Mutating an antibody Fv against an archaeal Sm domain-containing protein

The starting design was an antibody Fv set against an Sm domain-containing protein from unclassified Candidatus Bathyarchaeota, possibly just one domain of it. All structures and outcomes here were computed, and none was checked by experiment.

Target: MLRLAAVAGRRFFEELGQLINKTVQVEDSEGKVLEGVLLGYDANSMSICLGDVKGEKGTKVHRVFVYGSTIARISASERPFNLEGLAERLERVFPNMVRLYADAGIIVVMDKIRVNESGIVEGSGPAADRVRDIYERFISETA

Starting design: VH: QVQLVQSGAEVKKPGASVKVSCKAFGYTFTKGYIHWVRQAPGQGLEWVGWINADSGETNYAQKFQGRVTMTRDTSISTAYMELSRLRSDDTAVYYCARHLKKQLLLEIWGQGTMVTVSS VL: DIQMTQSPSSVSASVGDRVTIACRASESVNIYVNWYQQRPGKAPQLLIYAADLVKSGVPSRFSGSGSGTDFTLTINSLQPEDFATYYCQQDATSTYTFGGGTKLEIK

Predicted complex (target, then binder):
């Protein structure tokens, strides 16, 4: 039980940390929703700092600090794509045939199949179909 | 933030050995490979070999087989290249460079270490 | 070990010119050729990887092409900062190898 709780706590902050510099939506305990860029959080209080928050009539608020005690939920407006995780899945099926180009946001499989966060962008045939199946499962597991 | 810092210049006589160090900062040392690349004065880049910082596995260019030994110490995030039986044509700047596992690109380079071999 | 033969060994050119540098592998390296720029007294810097992918932050005037054994680096509309030495390098196998280099000099 303690080991499971420690793993769960580590995963929670890993997921939250991946949202740093991403657009999120924050709902407070009264149901009000703020949308802005997550700049940081305090793990003790769960308070957060948002940047470029949409204000009334389209104005932008530079910084909003939201106290953790008032937060009901935090939702991501976009998912950070785990390209490394997908590459690991593909490696198990295509050993020594997977290259990760993180800067370009692509994976090359069997020297000719190119995959990004949107799926297969180059390549066809049975191997590409298998890559597509792995991608689809990966997406559904992380949805 | 990510950087490789190499040991200082060395002057050696023919027949001696030299050991150059490469200390890694700003990333998990065992997630990458350290490569060694040398450049004689006025000449091109020449790949010497790599070491897997996690496993210690090595691979050397054929030209250096039998004369080069690459090691690492994971407790201090440092890789080493030792070249033995030095000769005057081993005079070069020796660079270390890193890639992460599966990424294969030498994106981070050390500042280089000048090794001069002269009688 | 795969040998990489680079040509020409030097090029004299003016600002605004288009320059093409060739690299030939002794056996097929698929798309796995990288291009580096090296300024005097500095470590090499990666420009192009996987034959035609441009590293983030590299100006769009740099481009790469090729597959198999024949590869090119093209610099459109040379700028003063582009006068340096350029190297191709293969990572198709576990034994990386570099081309001999091409020195790009101002005319």
């Amino acid at each position: 039980m303690l080991r499971l709780a420690a793993v769960a706590g580590r995963r929670f902050f890993e997921e939250l940390g991946q949202l740093i510099n991403k657009t999120v939506q924050v709902e407070d305990s009264e149901g009000k929703v703020l949308e802005g860029v997550l700049l940081g959080y305090d793990a003790n209080s769960m308070s957060i700092c948002l940047g470029d928050v949409k204000g009334e009539k389209g104005t932008k608020v530079h910084r909003v600090f939201v106290y953790g005690s008032t937060i009901a939920r935090i939702s991501a407006s976009e998912r950070p794509f785990n390209l490394e995780g997908l590459a690991e899945r593909l490696e198990r099926v295509f050993p020594n045939m997977v290259r990760l180009y993180a800067d370009a946001g692509i994976i090359v499989v069997m020297d000719k199949i190119r995959v990004n966060e949107s799926g297969i962008v180059e390549g066809s045939g049975p191997a590409a179909d298998r890559v597509r199946d792995i991608y689809e499962r990966f997406i559904s597991e992380t949805a | 933030q990510v950087q490789l810092v190499q040991s200082g210049a060395e002057v050696k006589k023919p027949g001696a050995s030299v050991k150059v160090s490469c200390k890694a900062f700003g990333y998990t040392f065992t997630k990458g490979y350290i490569h060694w690349v040398r450049q004689a004065p006025g000449q091109g880049l020449e790949w010497v070999g790599w070491i897997n910082a996690d496993s210690g596995e090595t691979n050397y260019a054929q030209k250096f087989q039998g004369r080069v030994t690459m090691t690492r110490d994971t407790s201090i995030s440092t890789a080493y290249m030792e070249l033995s039986r030095l000769r005057s044509d081993d005079t070069a700047v020796y660079y270390c460079a890193r890639h992460l596992k599966k990424q294969l690109l030498l994106e981070i380079w050390g500042q280089g270490t000048m090794v001069t071999v002269s009688s | 070990d795969i040998q990489m033969t680079q040509s020409p060994s030097s090029v004299s050119a003016s600002v605004g010119d288009r320059v093409t540098i060739a690299c030939r592998a002794s056996e097929s390296v698929n798309i796995y050729v990288n291009w580096y720029q090296q300024r005097p007294g500095k470590a090499p810097q990666l420009l192009i990887y996987a034959a035609d992918l441009v590293k983030s932050g590299v100006p769009s005037r740099f481009s790469g092409s090729g597959s198999g054994t024949d590869f090119t680096l093209t610099i459109n509309s040379l700028q003063p900062e582009d006068f340096a030495t350029y190297y191709c390098q293969q990572d198709a196998t576990s034994t990386y190898t570099f081309g001999g280099g091409t020195k790009l000099e101002i005319k």

H: and L: mark the antibody's heavy and light chains, and unprefixed residues belong to the target. Numbering is sequential along each chain and follows no antibody scheme.

CDR-H3 lay along a target strand. H:K102 formed a backbone-to-backbone hydrogen bond with L100 and touched E91, while H:Q103, H:L104 and H:L105 rested against L100, R99 and Y101 respectively. In the light chain, L:D91 made a salt bridge with R99, CDR-L1 reached D111, and L:Y49 and CDR-L2 covered Y101, D103, A104 and I106. Each mutant was made from, and compared with, the best design so far, called the reference.

Mutant 1 combined L:Y49->D and L:A92->S. The framework tyrosine had lain against Y101 and A104 and hydrogen-bonded to the A104 backbone, while the alanine only grazed R99. The pair was predicted to be harmful. No reliable pose emerged, but losing the ring's contacts seemed the likelier cause.

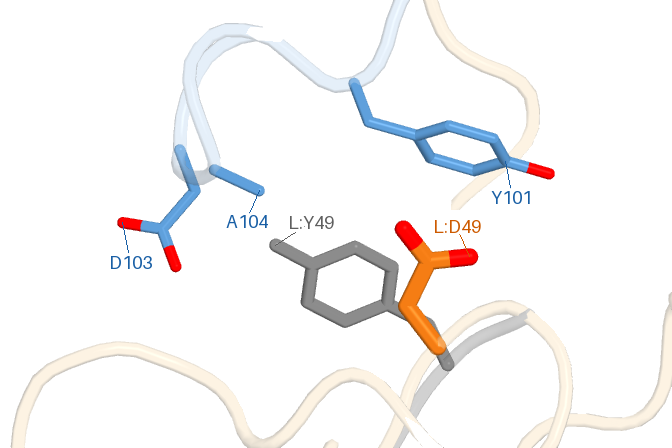
L:Y49->D overlaid on the earlier pose near Y101, D103 and A104, with the old side chain gray, the new one orange and target residues blue. Only one of the repeated predictions is pictured each time, with dashes for its possible hydrogen bonds; the text follows the consensus of the predictions, so the two can differ.

Mutant 2 carried H:L104->I, L:N30->D and L:D52->N. The old residues had contacted R99, D111 and, faintly, R114 respectively. Together the mutations were predicted to be damaging. The antibody could not be placed with confidence, so repulsion between the new aspartate and D111 remained a guess.

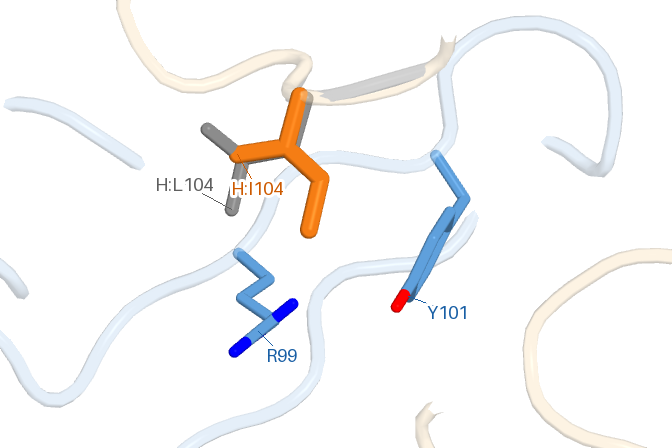
H:L104->I overlaid on the earlier pose, beside R99 and Y101.

Mutant 3 had only H:K102->L, replacing the lysine that touched E91 and paired with the L100 backbone. This was predicted to be helpful, and it became the reference. Leucine kept the backbone bond and spread across A87, E88 and E91, although L:L53 lost contact with I106. The lysine had made no salt bridge here, and a hydrophobic side chain probably better suited the alanine and the nonpolar stems of the glutamates.

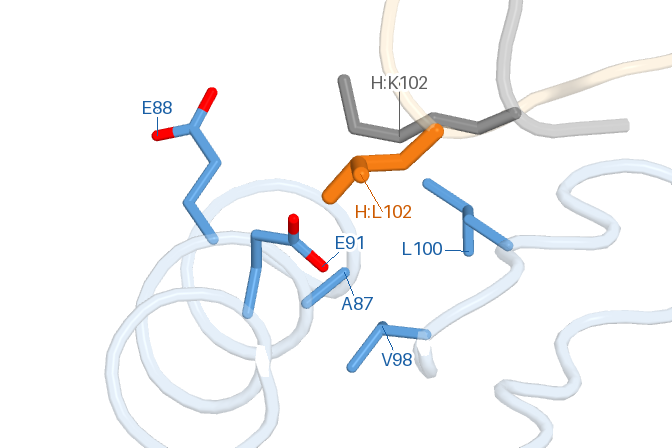
H:K102->L among A87, E88, E91, V98 and L100.

Mutant 4 paired H:L102->V with L:Y32->N. The leucine had covered that helical patch, and the tyrosine had leaned on R99 and hydrogen-bonded to D111. The result was predicted to be very harmful, with no dependable pose. Both replacements were shorter and may have fallen short of their partners.

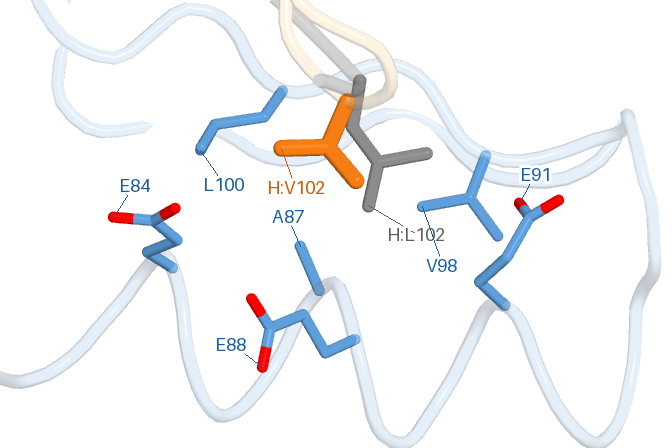
H:L102->V with A87, E88, E91 and L100.

Mutant 5 introduced H:G32->A, L:I31->F and L:Y32->K. The glycine had no lasting target contact, the isoleucine brushed R114, and the tyrosine engaged R99 and D111. The set was predicted to be advantageous, and all three were carried forward. L:F31 settled against R99, Y101, V108 and D111, while L:K32 formed a salt bridge with D111. These gains plausibly outweighed having the lysine against the positive R99, though no single mutation could be credited.

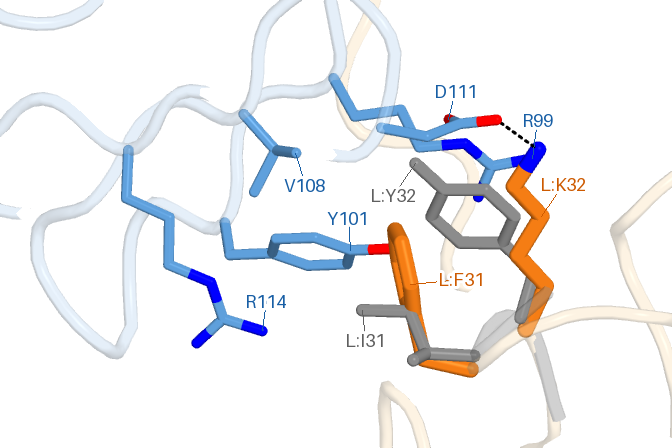
L:Y32->K and L:I31->F with R99, Y101, V108, D111 and R114.

Mutant 6 made L:D91->E and L:A92->S in CDR-L3. The aspartate had held R99 by a salt bridge and a backbone hydrogen bond, and the alanine hardly reached it. These conservative changes were predicted to be harmful. Glutamate and serine kept the same interactions, so the contacts did not explain the loss.

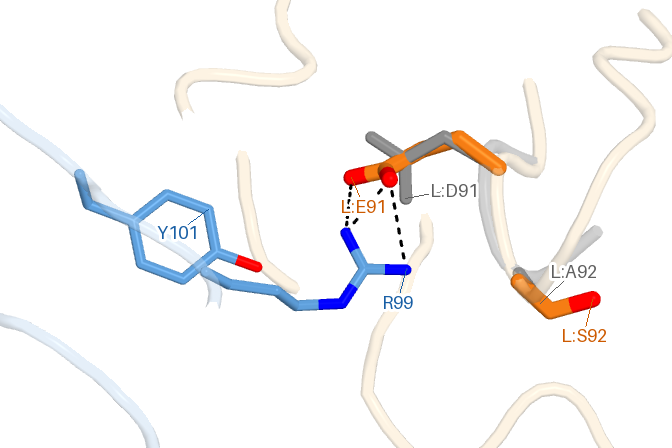
L:D91->E and L:A92->S beside R99 and Y101.

Mutant 7 combined H:L102->M, L:A50->W and L:D91->F, changing the leucine on the helix, an alanine against Y101 and the acidic partner of R99. It was predicted to be severely damaging. No trustworthy pose was found. Phenylalanine could not keep the salt bridge, and tryptophan may have crowded Y101.

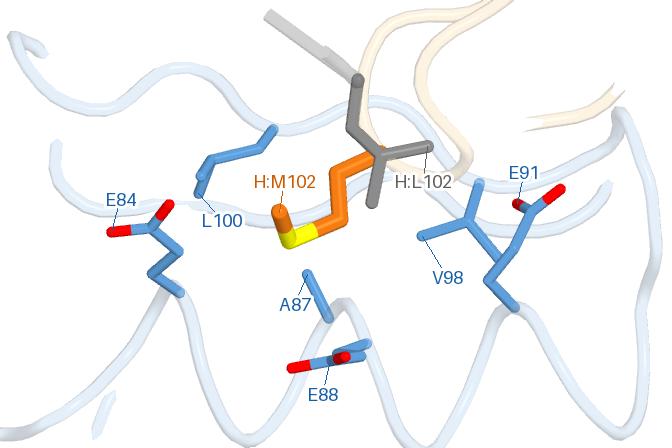
H:L102->M with A87, E88, E91 and L100.

Mutant 8 carried H:Q103->E, L:F31->K and L:T93->S. The glutamine had rested on L100 and the phenylalanine on the patch around Y101 and V108, while the threonine had no consistent contact. The combination was predicted to be very damaging, and its placement was uncertain. Trading a ring for a positive charge near R99 was one plausible cause.

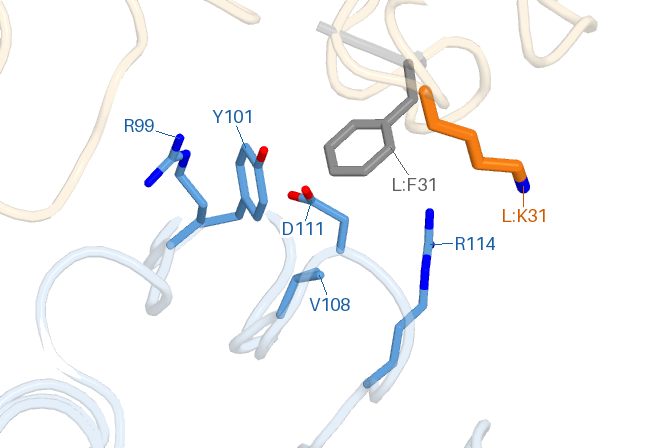
L:F31->K with R99, Y101, V108, D111 and R114.

Mutant 9 joined L:S56->R to L:D91->Y. The serine had hydrogen-bonded to D103 through backbone and side chain, and the aspartate had paired with R99. The prediction was a strongly harmful effect, without a convincing pose. Any attraction between arginine and D103 apparently failed to make up for the interactions removed.

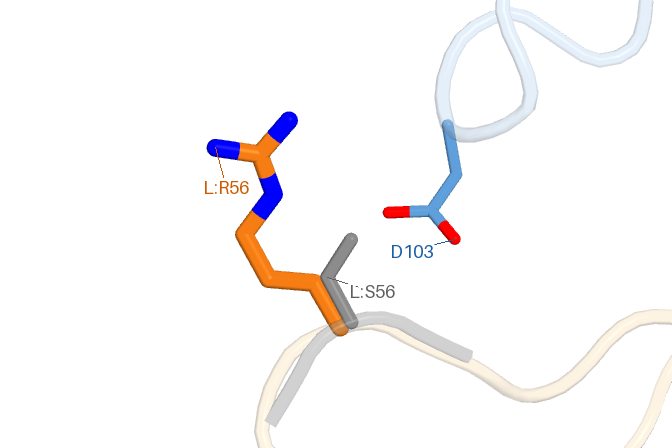
L:S56->R overlaid on the earlier pose, next to D103.

Mutant 10 contained H:L104->W, L:K32->D and L:A50->Y. The leucine had touched R99, the lysine had bridged to D111, and the alanine had met Y101. This was predicted to be highly damaging. In a shifted pose, tryptophan hydrogen-bonded to the V98 backbone, tyrosine met Y101 and V108, and aspartate paired with R99 but sat near the negative D111. L:F31 lost R99, Y101 and V108, suggesting that the new contacts displaced better ones.

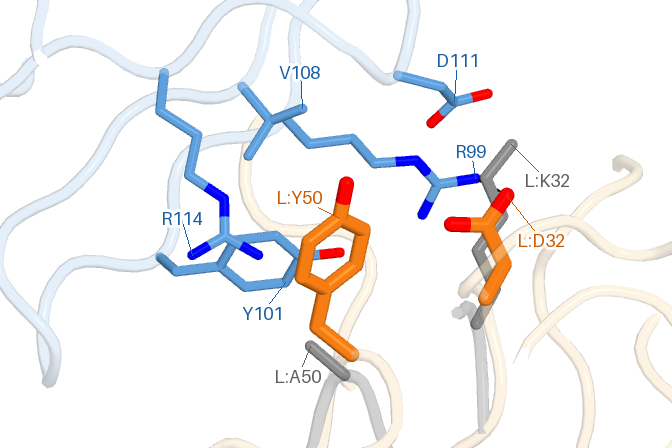
L:K32->D and L:A50->Y with R99, Y101, V108 and D111.

Mutant 11 made H:Y33->F in CDR-H1 and H:D54->N in CDR-H2, where neither residue had touched the target consistently. The pair was predicted to be helpful, and both entered the reference. The new residues made no steady contact either, leaving the gain unexplained.

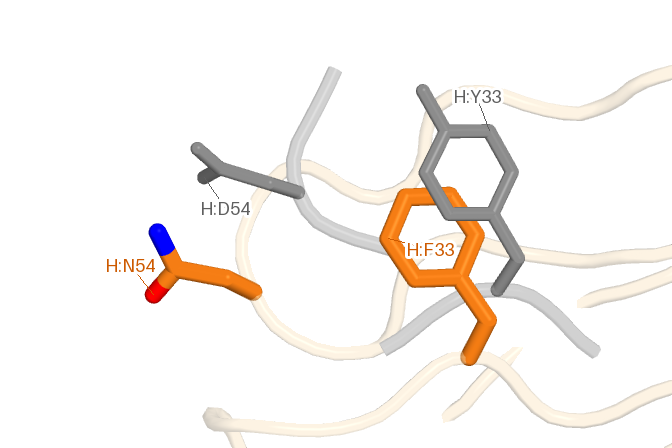
H:Y33->F and H:D54->N, with no target residue near enough to draw.

Mutant 12 combined L:F31->K with L:V54->H. The ring had covered R99, Y101, V108 and D111, whereas the valine just skimmed D103. A harmful effect was predicted. Lysine found no stable partner, histidine still only skimmed D103, and L:Y49 lost its D103 contacts and its packing against A104. Removing the ring probably loosened this side of the interface, though the histidine may have contributed.

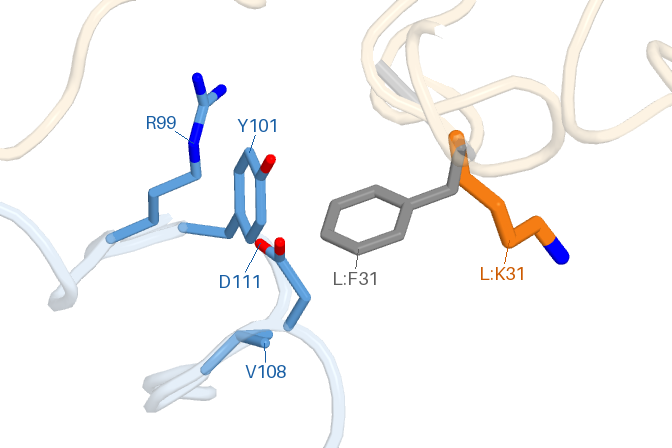
L:F31->K beside R99, Y101, V108 and D111.

Mutant 13 had the single mutation L:K55->I, at a CDR-L2 lysine that formed a salt bridge with D103 in the reference. It was predicted to be damaging. Isoleucine scarcely reached D103, and with nothing else mutated, the lost charge pair was the likely reason.

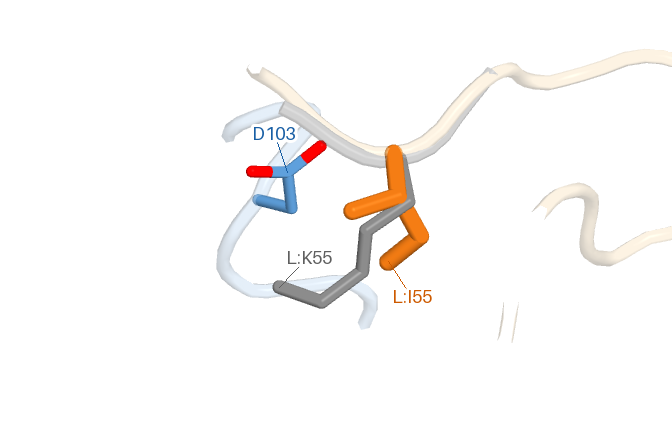
L:K55->I next to D103, with the old binder overlaid on the new pose.

Mutant 14 changed only H:L102->F, where leucine had lain over A87, E88 and E91. This was predicted to be tolerated, with about the same interface quality, so the reference kept leucine. Phenylalanine preserved those contacts and the L100 backbone bond and also reached V98, while H:K101 gained a salt bridge with E88. The site seemed to have room for a ring without benefiting from it.

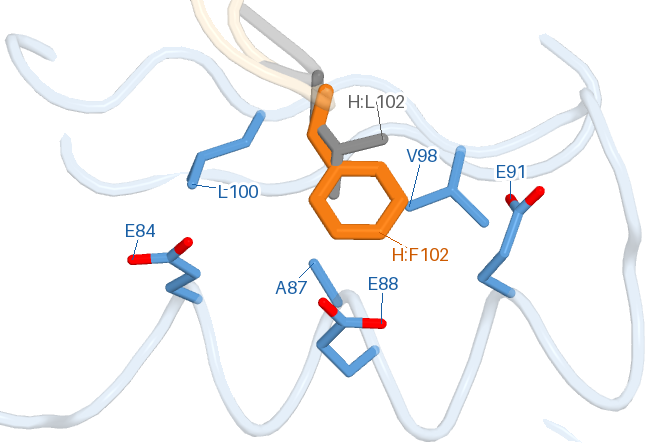
H:L102->F among E84, A87, E88, E91, V98 and L100.

Mutant 15 brought together H:Q103->E, H:L104->V and L:F31->E, at residues that had contacted L100, R99 and the Y101 and V108 patch respectively. The trio was predicted to be harmful. Both heavy-chain replacements kept their partners, but L:E31 left the patch for a salt bridge with R114, probably a poor exchange for the aromatic packing.

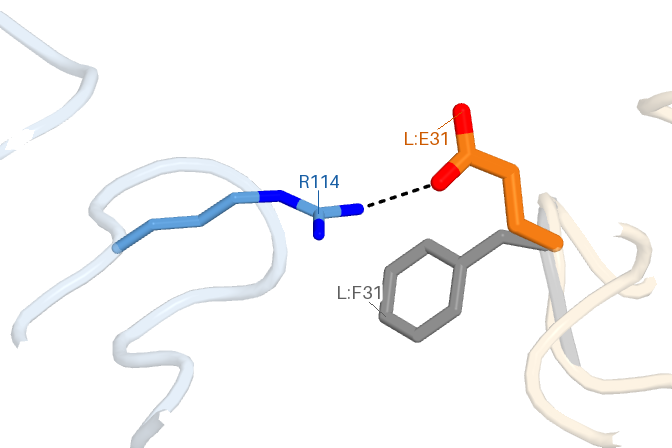
L:F31->E and R114, with the old binder overlaid on the new pose.

Mutant 16 carried H:L104->I, L:K32->S and L:K55->G. The leucine had rested against R99, and the lysines had paired with D111 and D103 respectively. These mutations were predicted to be very harmful. No reliable pose was available, but neither serine nor glycine could form a salt bridge, which likely accounted for much of the loss.

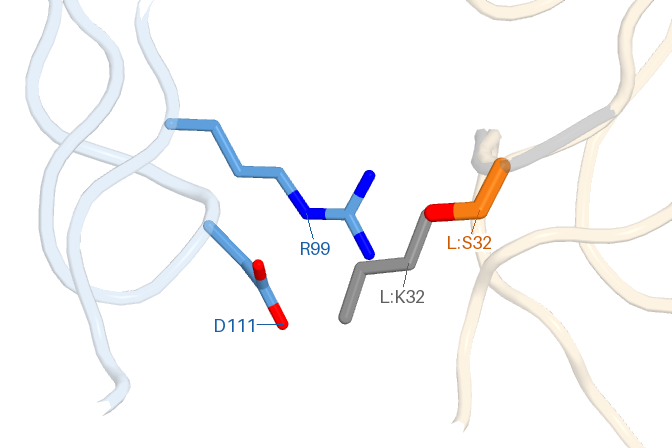
L:K32->S overlaid on the earlier pose, near R99 and D111.

Mutant 17 made L:N30->I, L:K32->E and L:Y49->F. The asparagine had grazed D111 and the lysine had bridged to it, while the tyrosine lay on Y101 and hydrogen-bonded to D103 and the A104 backbone. A severely damaging effect was predicted, and the pose was unresolved. Glutamate may have repelled D111, and phenylalanine lacked the tyrosine's hydrogen-bonding hydroxyl.

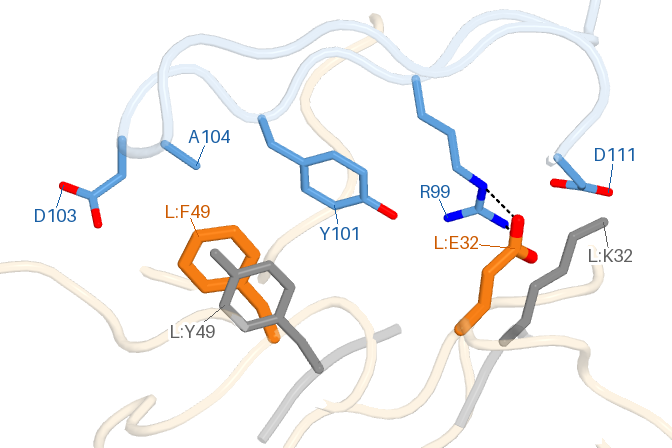
L:Y49->F and L:K32->E with R99, Y101, D103, A104 and D111.

The best design overall was mutant 11, which carried H:G32->A, H:Y33->F, H:D54->N, H:K102->L, L:I31->F and L:Y32->K. Its interface was modelled with confidence and was predicted to be far better than that of the starting design.

Final design: VH: QVQLVQSGAEVKKPGASVKVSCKAFGYTFTKAFIHWVRQAPGQGLEWVGWINANSGETNYAQKFQGRVTMTRDTSISTAYMELSRLRSDDTAVYYCARHLKLQLLLEIWGQGTMVTVSS VL: DIQMTQSPSSVSASVGDRVTIACRASESVNFKVNWYQQRPGKAPQLLIYAADLVKSGVPSRFSGSGSGTDFTLTINSLQPEDFATYYCQQDATSTYTFGGGTKLEIK

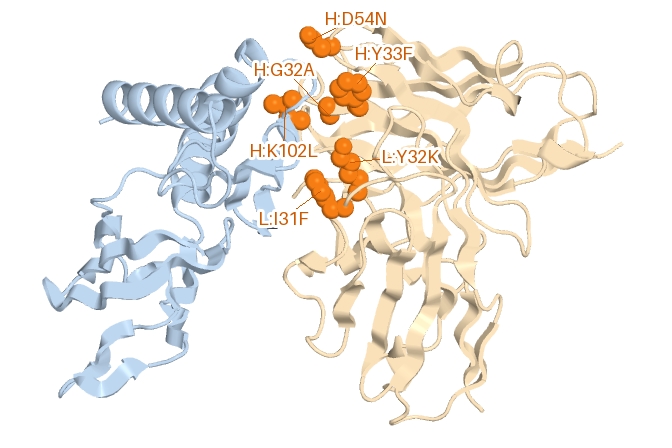
The whole final complex, with the target pale blue, the binder pale orange and side chains that differ from the start as orange spheres.

On the heavy chain, the predictions favored CDR-H3 running along the strand from R99 to Y101, with a backbone hydrogen bond to L100. H:102 did best with a sizeable hydrophobic side chain over A87, E88 and E91: single mutations put leucine ahead of lysine and level with phenylalanine.

On the light chain, they favored an aromatic ring at L:31 against Y101 and V108, tyrosine at L:49 for packing and hydrogen bonds, and a small residue at L:50. Matched charges surrounded these, with L:K32 facing D111, L:K55 facing D103 and L:D91 facing R99. Only L:K55 was tested alone, so the other light-chain preferences were inferred from combined mutations.

The predictions argued against a charge at L:31, an acidic or short polar residue at L:32, bulky rings at L:50 or L:91, and removing the lysine at L:55. New contacts were not enough in themselves, and mutants that gained a salt bridge while giving up the packing of L:F31 were predicted to bind less well.